Scientist: The site is a helical surface where greasy side chains lie among acids and amides, so a binder must cover the former without stranding the latter. The target is a DUF4142 domain-containing protein from Hyphomicrobiales.

Target sequence: MHRRQILSSIAALSAGFVATSAFAQATAKKTDPEAMGEAERKHAMMTMKVGALSLATSRIAEKKDTGPMVAQFAMFEVAEQETIADVLNSMKKSESAAKGSMTKPSEAEVMDMLDAEGKQMVEKLQGLSGTEFSKMYVMAQTEGHQKLLAIQEEYLKVGENREHLNVTKLARGQIKEHLKLLADIKTDLG

Starting minibinder: SARSRLEEARRLFDRVMRAESNGPVSSALALFVKHKYREFLATDGKSELLFERFEAMVRAVLDS

Co-folded model of the target and the binder:
């Protein structure tokens, strides 16, 4: 037995194998591009929560007698928020629902996602009409889209899940387009 | 024309569906395209605006 083998053969090799296994396991967990971590869950939850109010109020706007710009925006917003909800839900499920499921949240599901302030906004908008409705709606949508944009940008700084990053980039692009539309409508309303 | 937009939209949609089948496009991204395609089809190809939005979505997905 060589002197080098005596020093390495008693304890260091056993500890080395255990430490290597623990290190590899921790490293794999942190770098897995398909893992749904805390950042992904937070992004999805916050996007769904803020988006739920935008969807609820846009479904109301579709039923109101508004001008053509508000009516078009509401139609786009309903379609976009239903799409984002469907996509985010499909990413949480282990089934193949993501491949072809084109579902939309029910009115009850959307209302259940709202906090007290969101429910108060829905109630207020239901009681408004004409220009008063349109001005309140555009203000609420602008504030909501600014929050949605910040949520996307926060995730893009820290996110590592490849699919979630791509979904977030697409959502961010649509949110920015909608903010431009809202600015145009605000100008038109005066 | 509406006919021309419907034909081009079908070609773009088929590209995305092949890319999903072959692996480069995830099912989540393909679902964005499916929703936008359905929205455009509901106009029977008459909306130039919805065609342009669909085309832009396809470009974004295929470049991702």
């Amino acid at each position: 037995m060589h002197r080098r083998q005596i020093l390495s053969s008693i304890a260091a090799l056993s500890a080395g194998f255990v430490a290597t296994s623990a290190f590899a396991q921790a490293t794999a967990k942190k770098t897995d591009p398909e893992a749904m971590g805390e950042a992904e869950r937070k992004h999805a939850m916050m996007t769904m929560k803020v988006g739920a109010l935008s969807l609820a109020t846009s479904r109301i706007a579709e039923k109101k007698d508004t001008g053509p710009m508000v009516a078009q925006f509401a139609m786009f917003e309903v379609a976009e928020q239903e799409t984002i909800a469907d996509v985010l839900n499909s990413m949480k499920k282990s089934e193949s629902a993501a491949k072809g499921s084109m579902t939309k949240p029910s009115e009850a599901e959307v209302m259940d996602m709202l906090d007290a302030e969101g429910k108060q906004m829905v109630e207020k908008l239901q009681g408004l009409s004409g220009t008063e409705f349109s001005k309140m709606y555009v203000m609420a949508q602008t504030e909501g889209h600014q929050k949605l944009l910040a949520i996307q940008e926060e995730y893009l700084k820290v996110g590592e899940n490849r699919e979630h990053l791509n979904v977030t980039k697409l959502a961010r692009g649509q949110i920015k387009e909608h903010l431009k539309l809202l600015a145009d409508i605000k100008t038109d309303l005066g | 024309s509406a006919r021309s937009r419907l034909e081009e939209a079908r070609r773009l949609f088929d590209r995305v569906m092949r890319a999903e089948s072959n692996g480069p496009v995830s099912s989540a991204l393909a679902l964005f395209v499916k929703h936008k395609y359905r929205e455009f089809l509901a106009t029977d190809g008459k909306s130039e605006l919805l065609f342009e939005r669909f085309e832009a979505m396809v470009r974004a997905v295929l470049d991702s």

Colleague: Every structure and binding effect here is computed, and none is measured. Each variant is compared with the baseline, the best design up to that point.

Scientist: What about changing the binder's L to V at position 29, L to V at position 50 and A to I at position 60?

Colleague: L29, in helix 2, rests on the target's N166, V167 and L170. In helix 3, L50 meets target F76 and A60 grazes L170. Together the mutations are predicted to destabilize the complex. The pose shifts and V29 misses V167, perhaps through shorter reach, but no single mutation can be blamed.

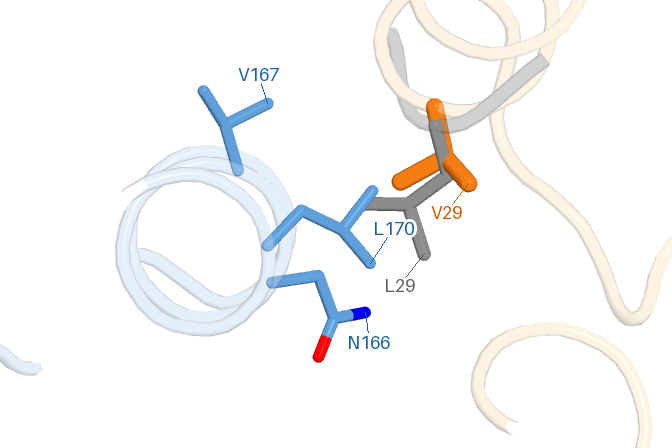
L to V at position 29 near target N166, V167 and L170, with the old binder laid onto the new pose (old side chain gray, new orange, target residues blue). The close-ups each come from a single predicted structure, whose polar contacts are dashed; only those that persist from model to model count as bonds in the text.

Scientist: And K to M at position 36?

Colleague: K36, in helix 2, only brushes target Q174. Replacing it is predicted to destabilize the complex greatly, and no reliable pose emerges. So faint a contact doesn't explain that, though the charge may matter.

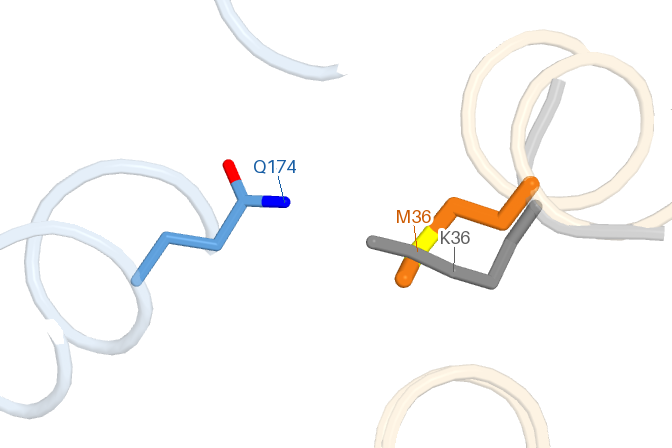
K to M at position 36, beside target Q174.

Scientist: How does L to Y at position 29 fare?

Colleague: The leucine covers target N166, V167 and L170. A large destabilization is predicted, with the binder's placement uncertain. A rigid ring may not fit there.

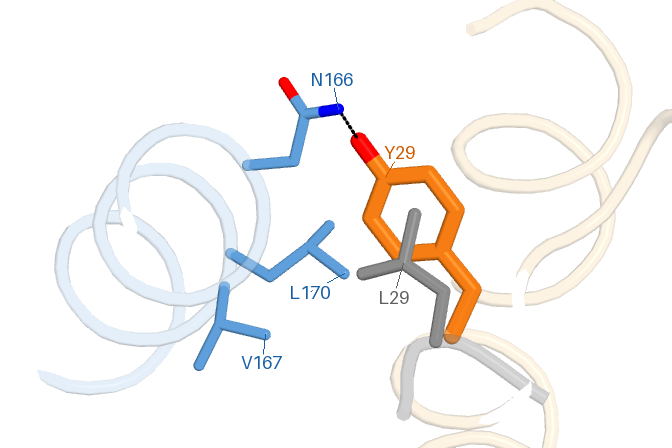
L to Y at position 29, with target N166, V167 and L170.

Scientist: What about F to L at position 32?

Colleague: F32, in helix 2, spans target T83, I84, V87, V167 and L170. Leucine is predicted to destabilize the complex. It loses T83 and I84, which suggests it is too small to bridge both target helices.

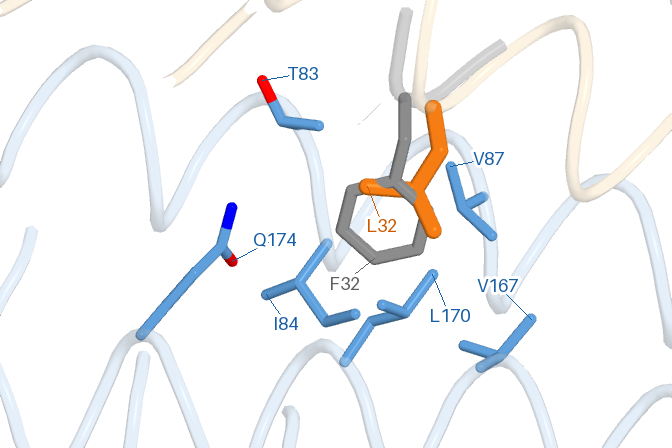
F to L at position 32, among target T83, I84, V87, V167, L170 and Q174.

Scientist: And S to G at position 26?

Colleague: This loop serine, just before helix 2, hydrogen-bonds to target E163. Glycine is predicted to stabilize the complex and joins the baseline. It hardly meets E163, but binder S27 and L29 gain backbone hydrogen bonds to it. Removing the side chain may let the acid settle against the helix's exposed amide groups.

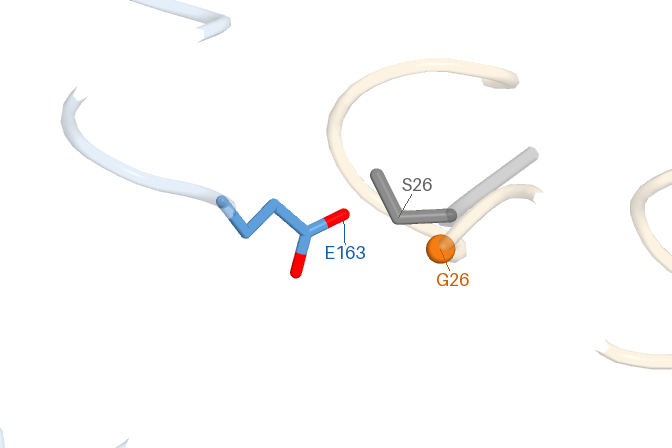
S to G at position 26, beside target E163.

Scientist: What does S to N at position 47 do?

Colleague: S47, in the loop before helix 3, has no lasting target contact. The prediction is a more stable complex, so N47 is kept. It skims target Q72, M75 and F76, while binder H35 loses a hydrogen bond to target T83. These contacts don't clearly explain the gain.

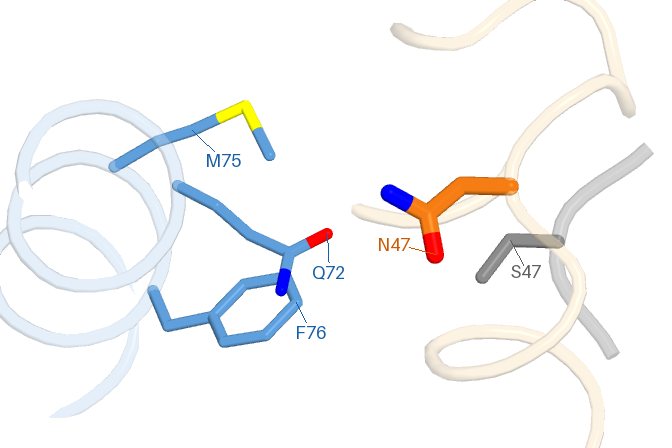
S to N at position 47, near target Q72, M75 and F76.

Scientist: And L to Y at position 31?

Colleague: L31, in helix 2, lies against target D86 and V87. Tyrosine is predicted to destabilize the complex severely, leaving no dependable pose. Its ring may crowd the nearby target loop.

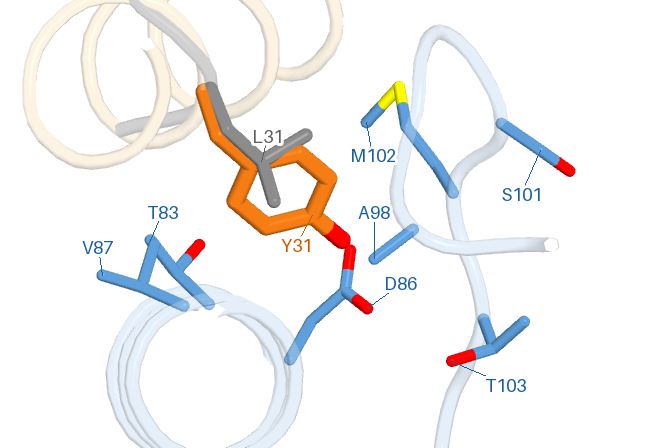
L to Y at position 31, laid onto the earlier design's pose, near target D86, V87 and M102.

Scientist: Suppose we combine E to H at position 20, F to Y at position 32 and S to L at position 64?

Colleague: E20, in helix 1, makes no steady target contact. F32 fills its hydrophobic patch, here also reaching target Q174, and the terminal S64 grazes target N166. The trio is predicted to stabilize the complex greatly and becomes the baseline.

Y32 keeps the ring's contacts, adds target A171 and hydrogen-bonds to target E80. L64 settles on N166, while H20 stays out of contact. Binder R53 trades a salt bridge with target E177 for a hydrogen bond to Q174. A hydroxyl pairing with an acid at the edge of a greasy patch is a plausible benefit, but the credit belongs to the set.

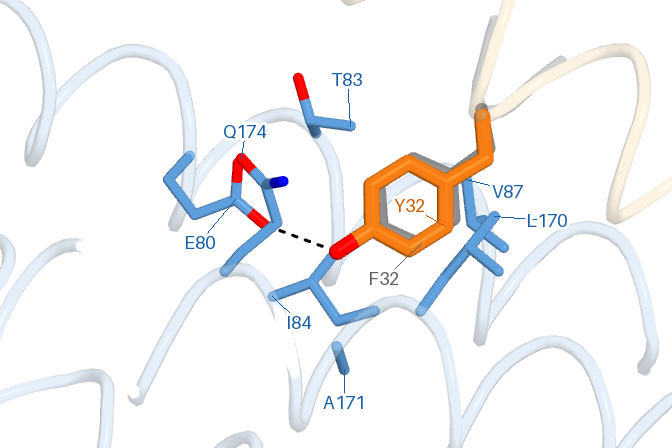
F to Y at position 32, with target E80, T83, I84, V87, L170, A171 and Q174.

Scientist: What about L to F at position 50?

Colleague: The leucine leans on target F76. Phenylalanine is predicted to destabilize the complex sharply. It still touches F76, so the contacts offer no explanation, although the ring may be too bulky.

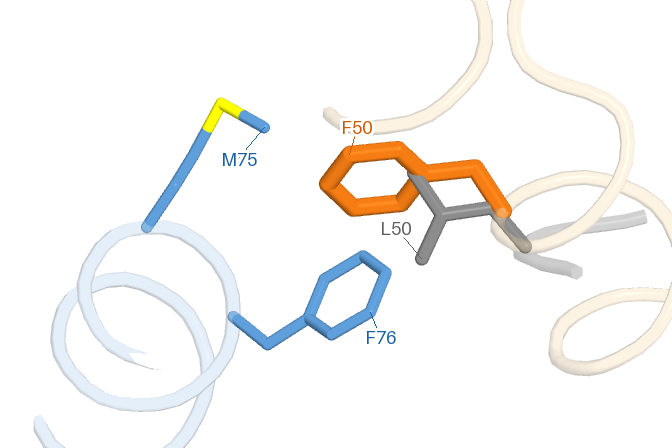
L to F at position 50, beside target M75 and F76.

Scientist: And K to M at position 36 on this baseline?

Colleague: K36 now forms a salt bridge with target E80 and a hydrogen bond to Q174. Again a large destabilization is predicted, without a trustworthy pose. Methionine has similar length but no charged amino group, which is probably what this polar spot needs.

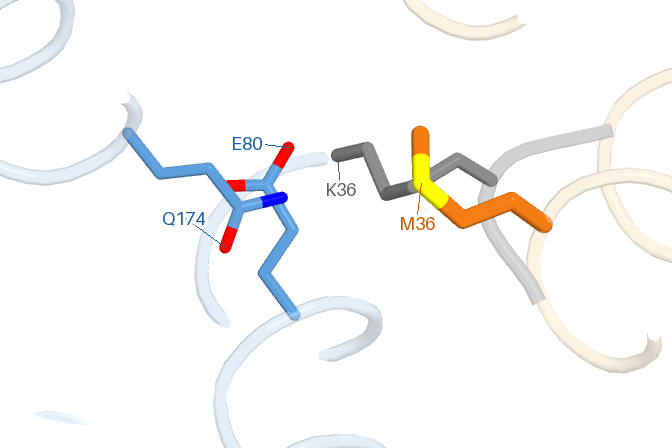
K to M at position 36, with target E80 and Q174.

Scientist: How about L to P at position 50?

Colleague: That replaces the leucine on target F76, near the start of helix 3. Predicted stability is essentially unchanged, and the baseline stands. P50 still meets F76, while binder R53 swaps target Q174 for F76 and E177. Proline is compact and often tolerated in a helix's first turn, which may apply here.

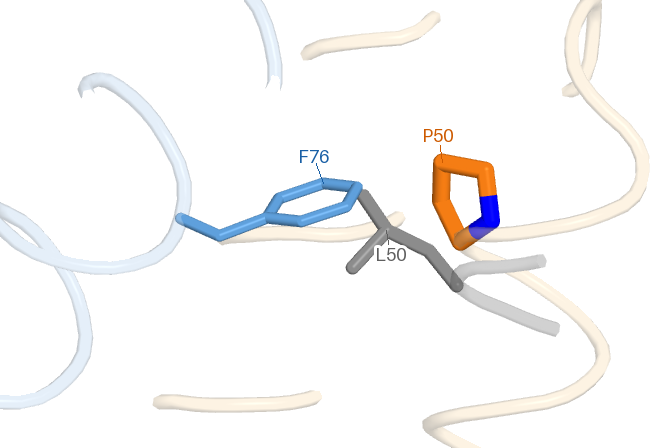
L to P at position 50, against target F76.

Scientist: And L to Y at position 50?

Colleague: Again the starting point is leucine against target F76. The complex is predicted to be far less stable. Y50 touches both M75 and F76, so extra contact is no guarantee. As with phenylalanine, aromatic bulk may be the trouble.

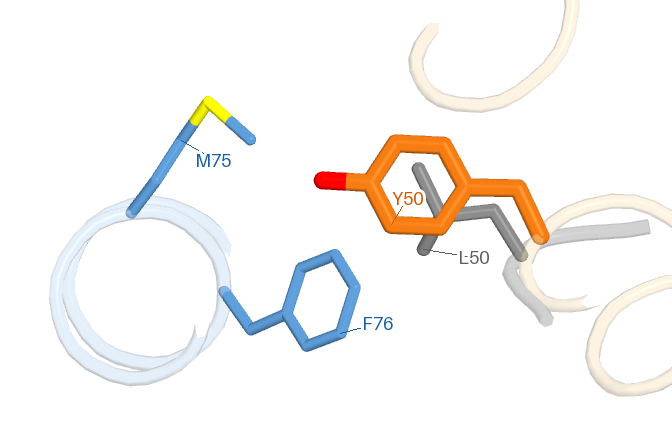
L to Y at position 50, beside target M75 and F76.

Scientist: What happens with E to L at position 39?

Colleague: E39, in helix 2, rests on target A79. The mutation is predicted to leave stability about level and isn't adopted. Leucine makes the same contact, suggesting the charge contributes little.

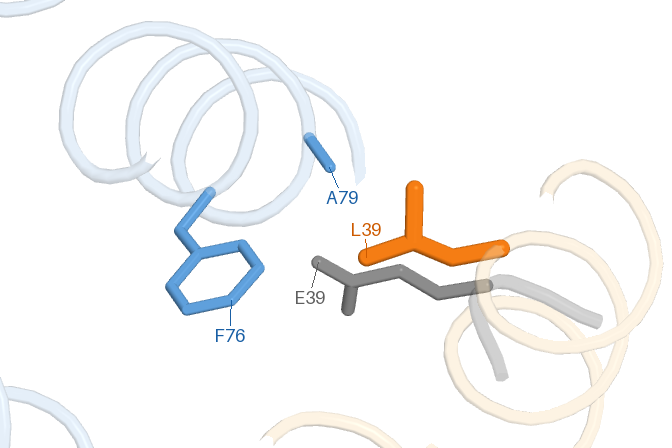
E to L at position 39, near target F76 and A79.

Scientist: And Y to R at position 32?

Colleague: Y32 bonds to target E80 and covers the central hydrophobic patch. Arginine is predicted to destabilize the complex heavily, and no clear pose is found. It could in principle pair with E80, but would probably bury charge among nonpolar residues.

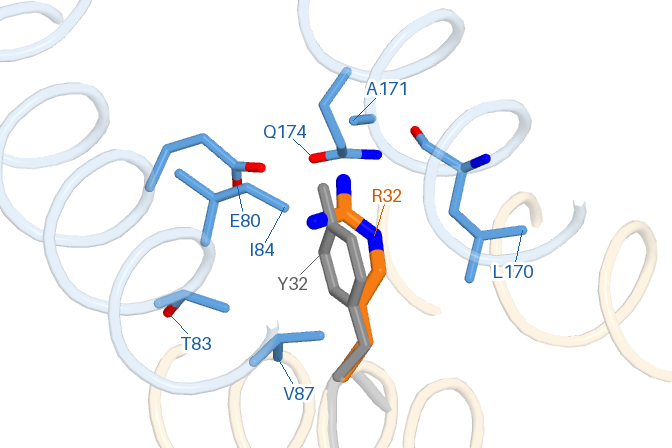
Y to R at position 32, laid onto the earlier design's pose, among target residues including E80, I84, V87 and L170.

Scientist: What about G to S at position 26, S to A at position 27 and H to N at position 35?

Colleague: G26 and S27 lightly touch target E163. H35, in helix 2, contacts target T83 and M102 and hydrogen-bonds to D86. The combination is predicted to destabilize the complex greatly, leaving the pose unresolved. It undoes the glycine gain, and asparagine may fall short of histidine's partners, but the effects can't be separated.

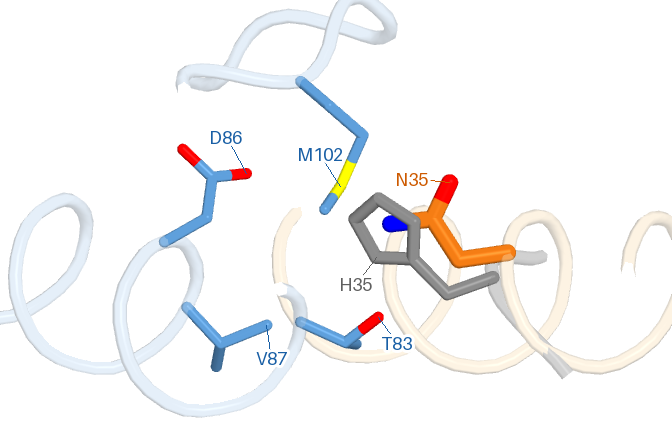
H to N at position 35, with target T83, D86, V87 and M102.

Scientist: And L to I at position 29, L to N at position 31 and E to A at position 39?

Colleague: L29 covers target N166, V167 and L170, with its backbone bonded to E163. L31 meets D86 and V87, and E39 meets A79. Predicted stability drops steeply, and the binder has no convincing placement. Altering three packing side chains at once may cost too much fit.

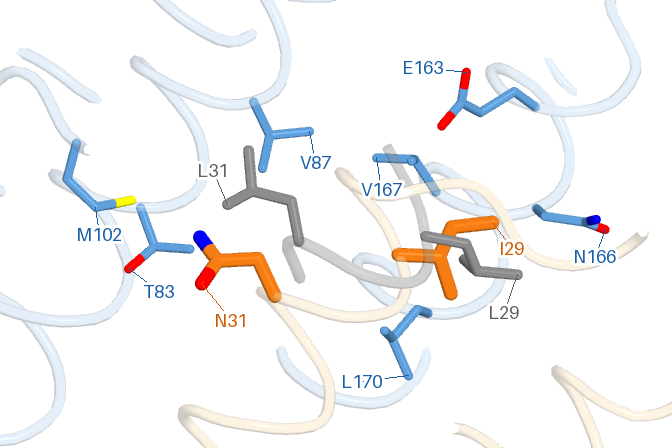
L to I at position 29 and L to N at position 31, near target V87, E163, V167 and L170.

Scientist: How about L to F at position 50, M to L at position 57 and A to Q at position 60?

Colleague: Along helix 3, L50 touches target F76, M57 touches L170 and Q174, and A60 has no regular partner. This variant is predicted to destabilize the complex substantially. F50 adds M75, L57 loses Q174 and Q60 reaches L170. F50 alone brings a large predicted loss, so it may account for this one.

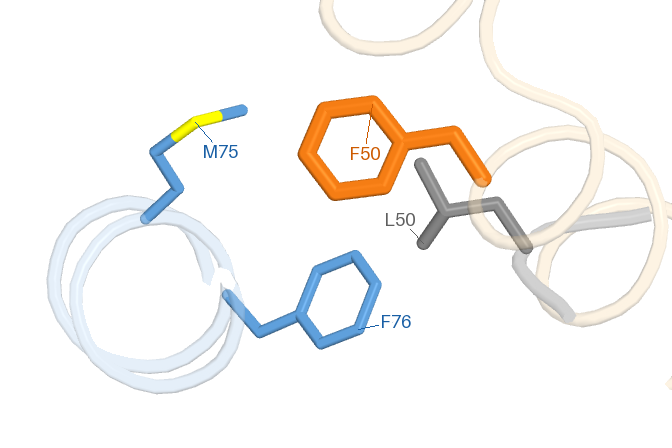
L to F at position 50, with target M75 and F76.

Scientist: And A to N at position 28?

Colleague: A28, early in helix 2, nestles against target M91 and E163, and its backbone bonds to E163. A far less stable complex is predicted, with no well-defined pose. There is probably little room beyond a methyl group.

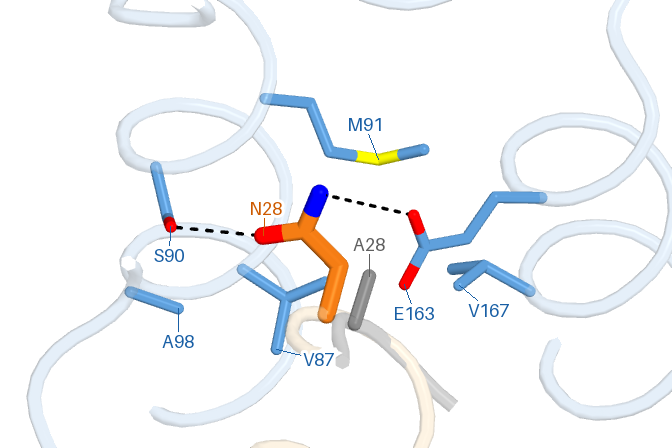
A to N at position 28, among target residues including V87, M91, E163 and V167.

Scientist: Which design comes out best?

Colleague: The one carrying H20, G26, Y32, N47 and L64. Its complex is predicted to be far more stable than the starting one, with a confidently modelled interface.

Final sequence: SARSRLEEARRLFDRVMRAHSNGPVGSALALYVKHKYREFLATDGKNELLFERFEAMVRAVLDL

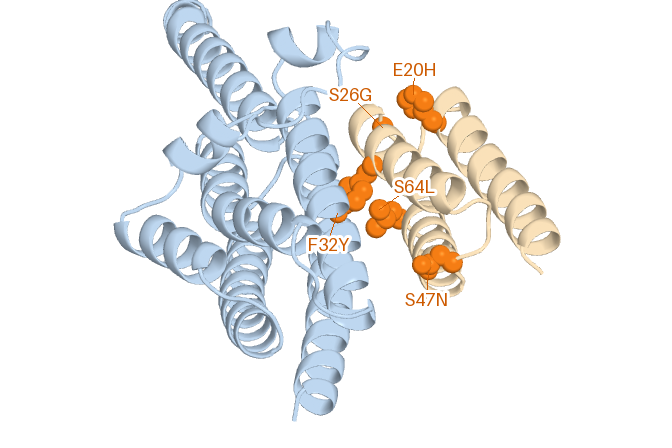
The final complex, with the target pale blue, the binder pale orange and side chains that differ from the start as orange spheres.

Scientist: So what does this target want from a binder?

Colleague: The predictions favor a closely fitted helix 2. That means an aromatic at 32, with tyrosine reaching target E80 in the best design, flanked by leucines at 29 and 31 and a small alanine at 28. Glycine at 26 seems to help the backbone meet target E163. Lysine at 36 pairs with target E80, and H35 bonds to D86, though its role isn't isolated.

At the edges, they favor asparagine at 47 and leucine or proline at 50 against target F76, while 39 accepts glutamate or leucine. They argue against tyrosine at 29 or 31, aromatics at 50, leucine or arginine at 32, extra bulk at 28 and losing the charge at 36.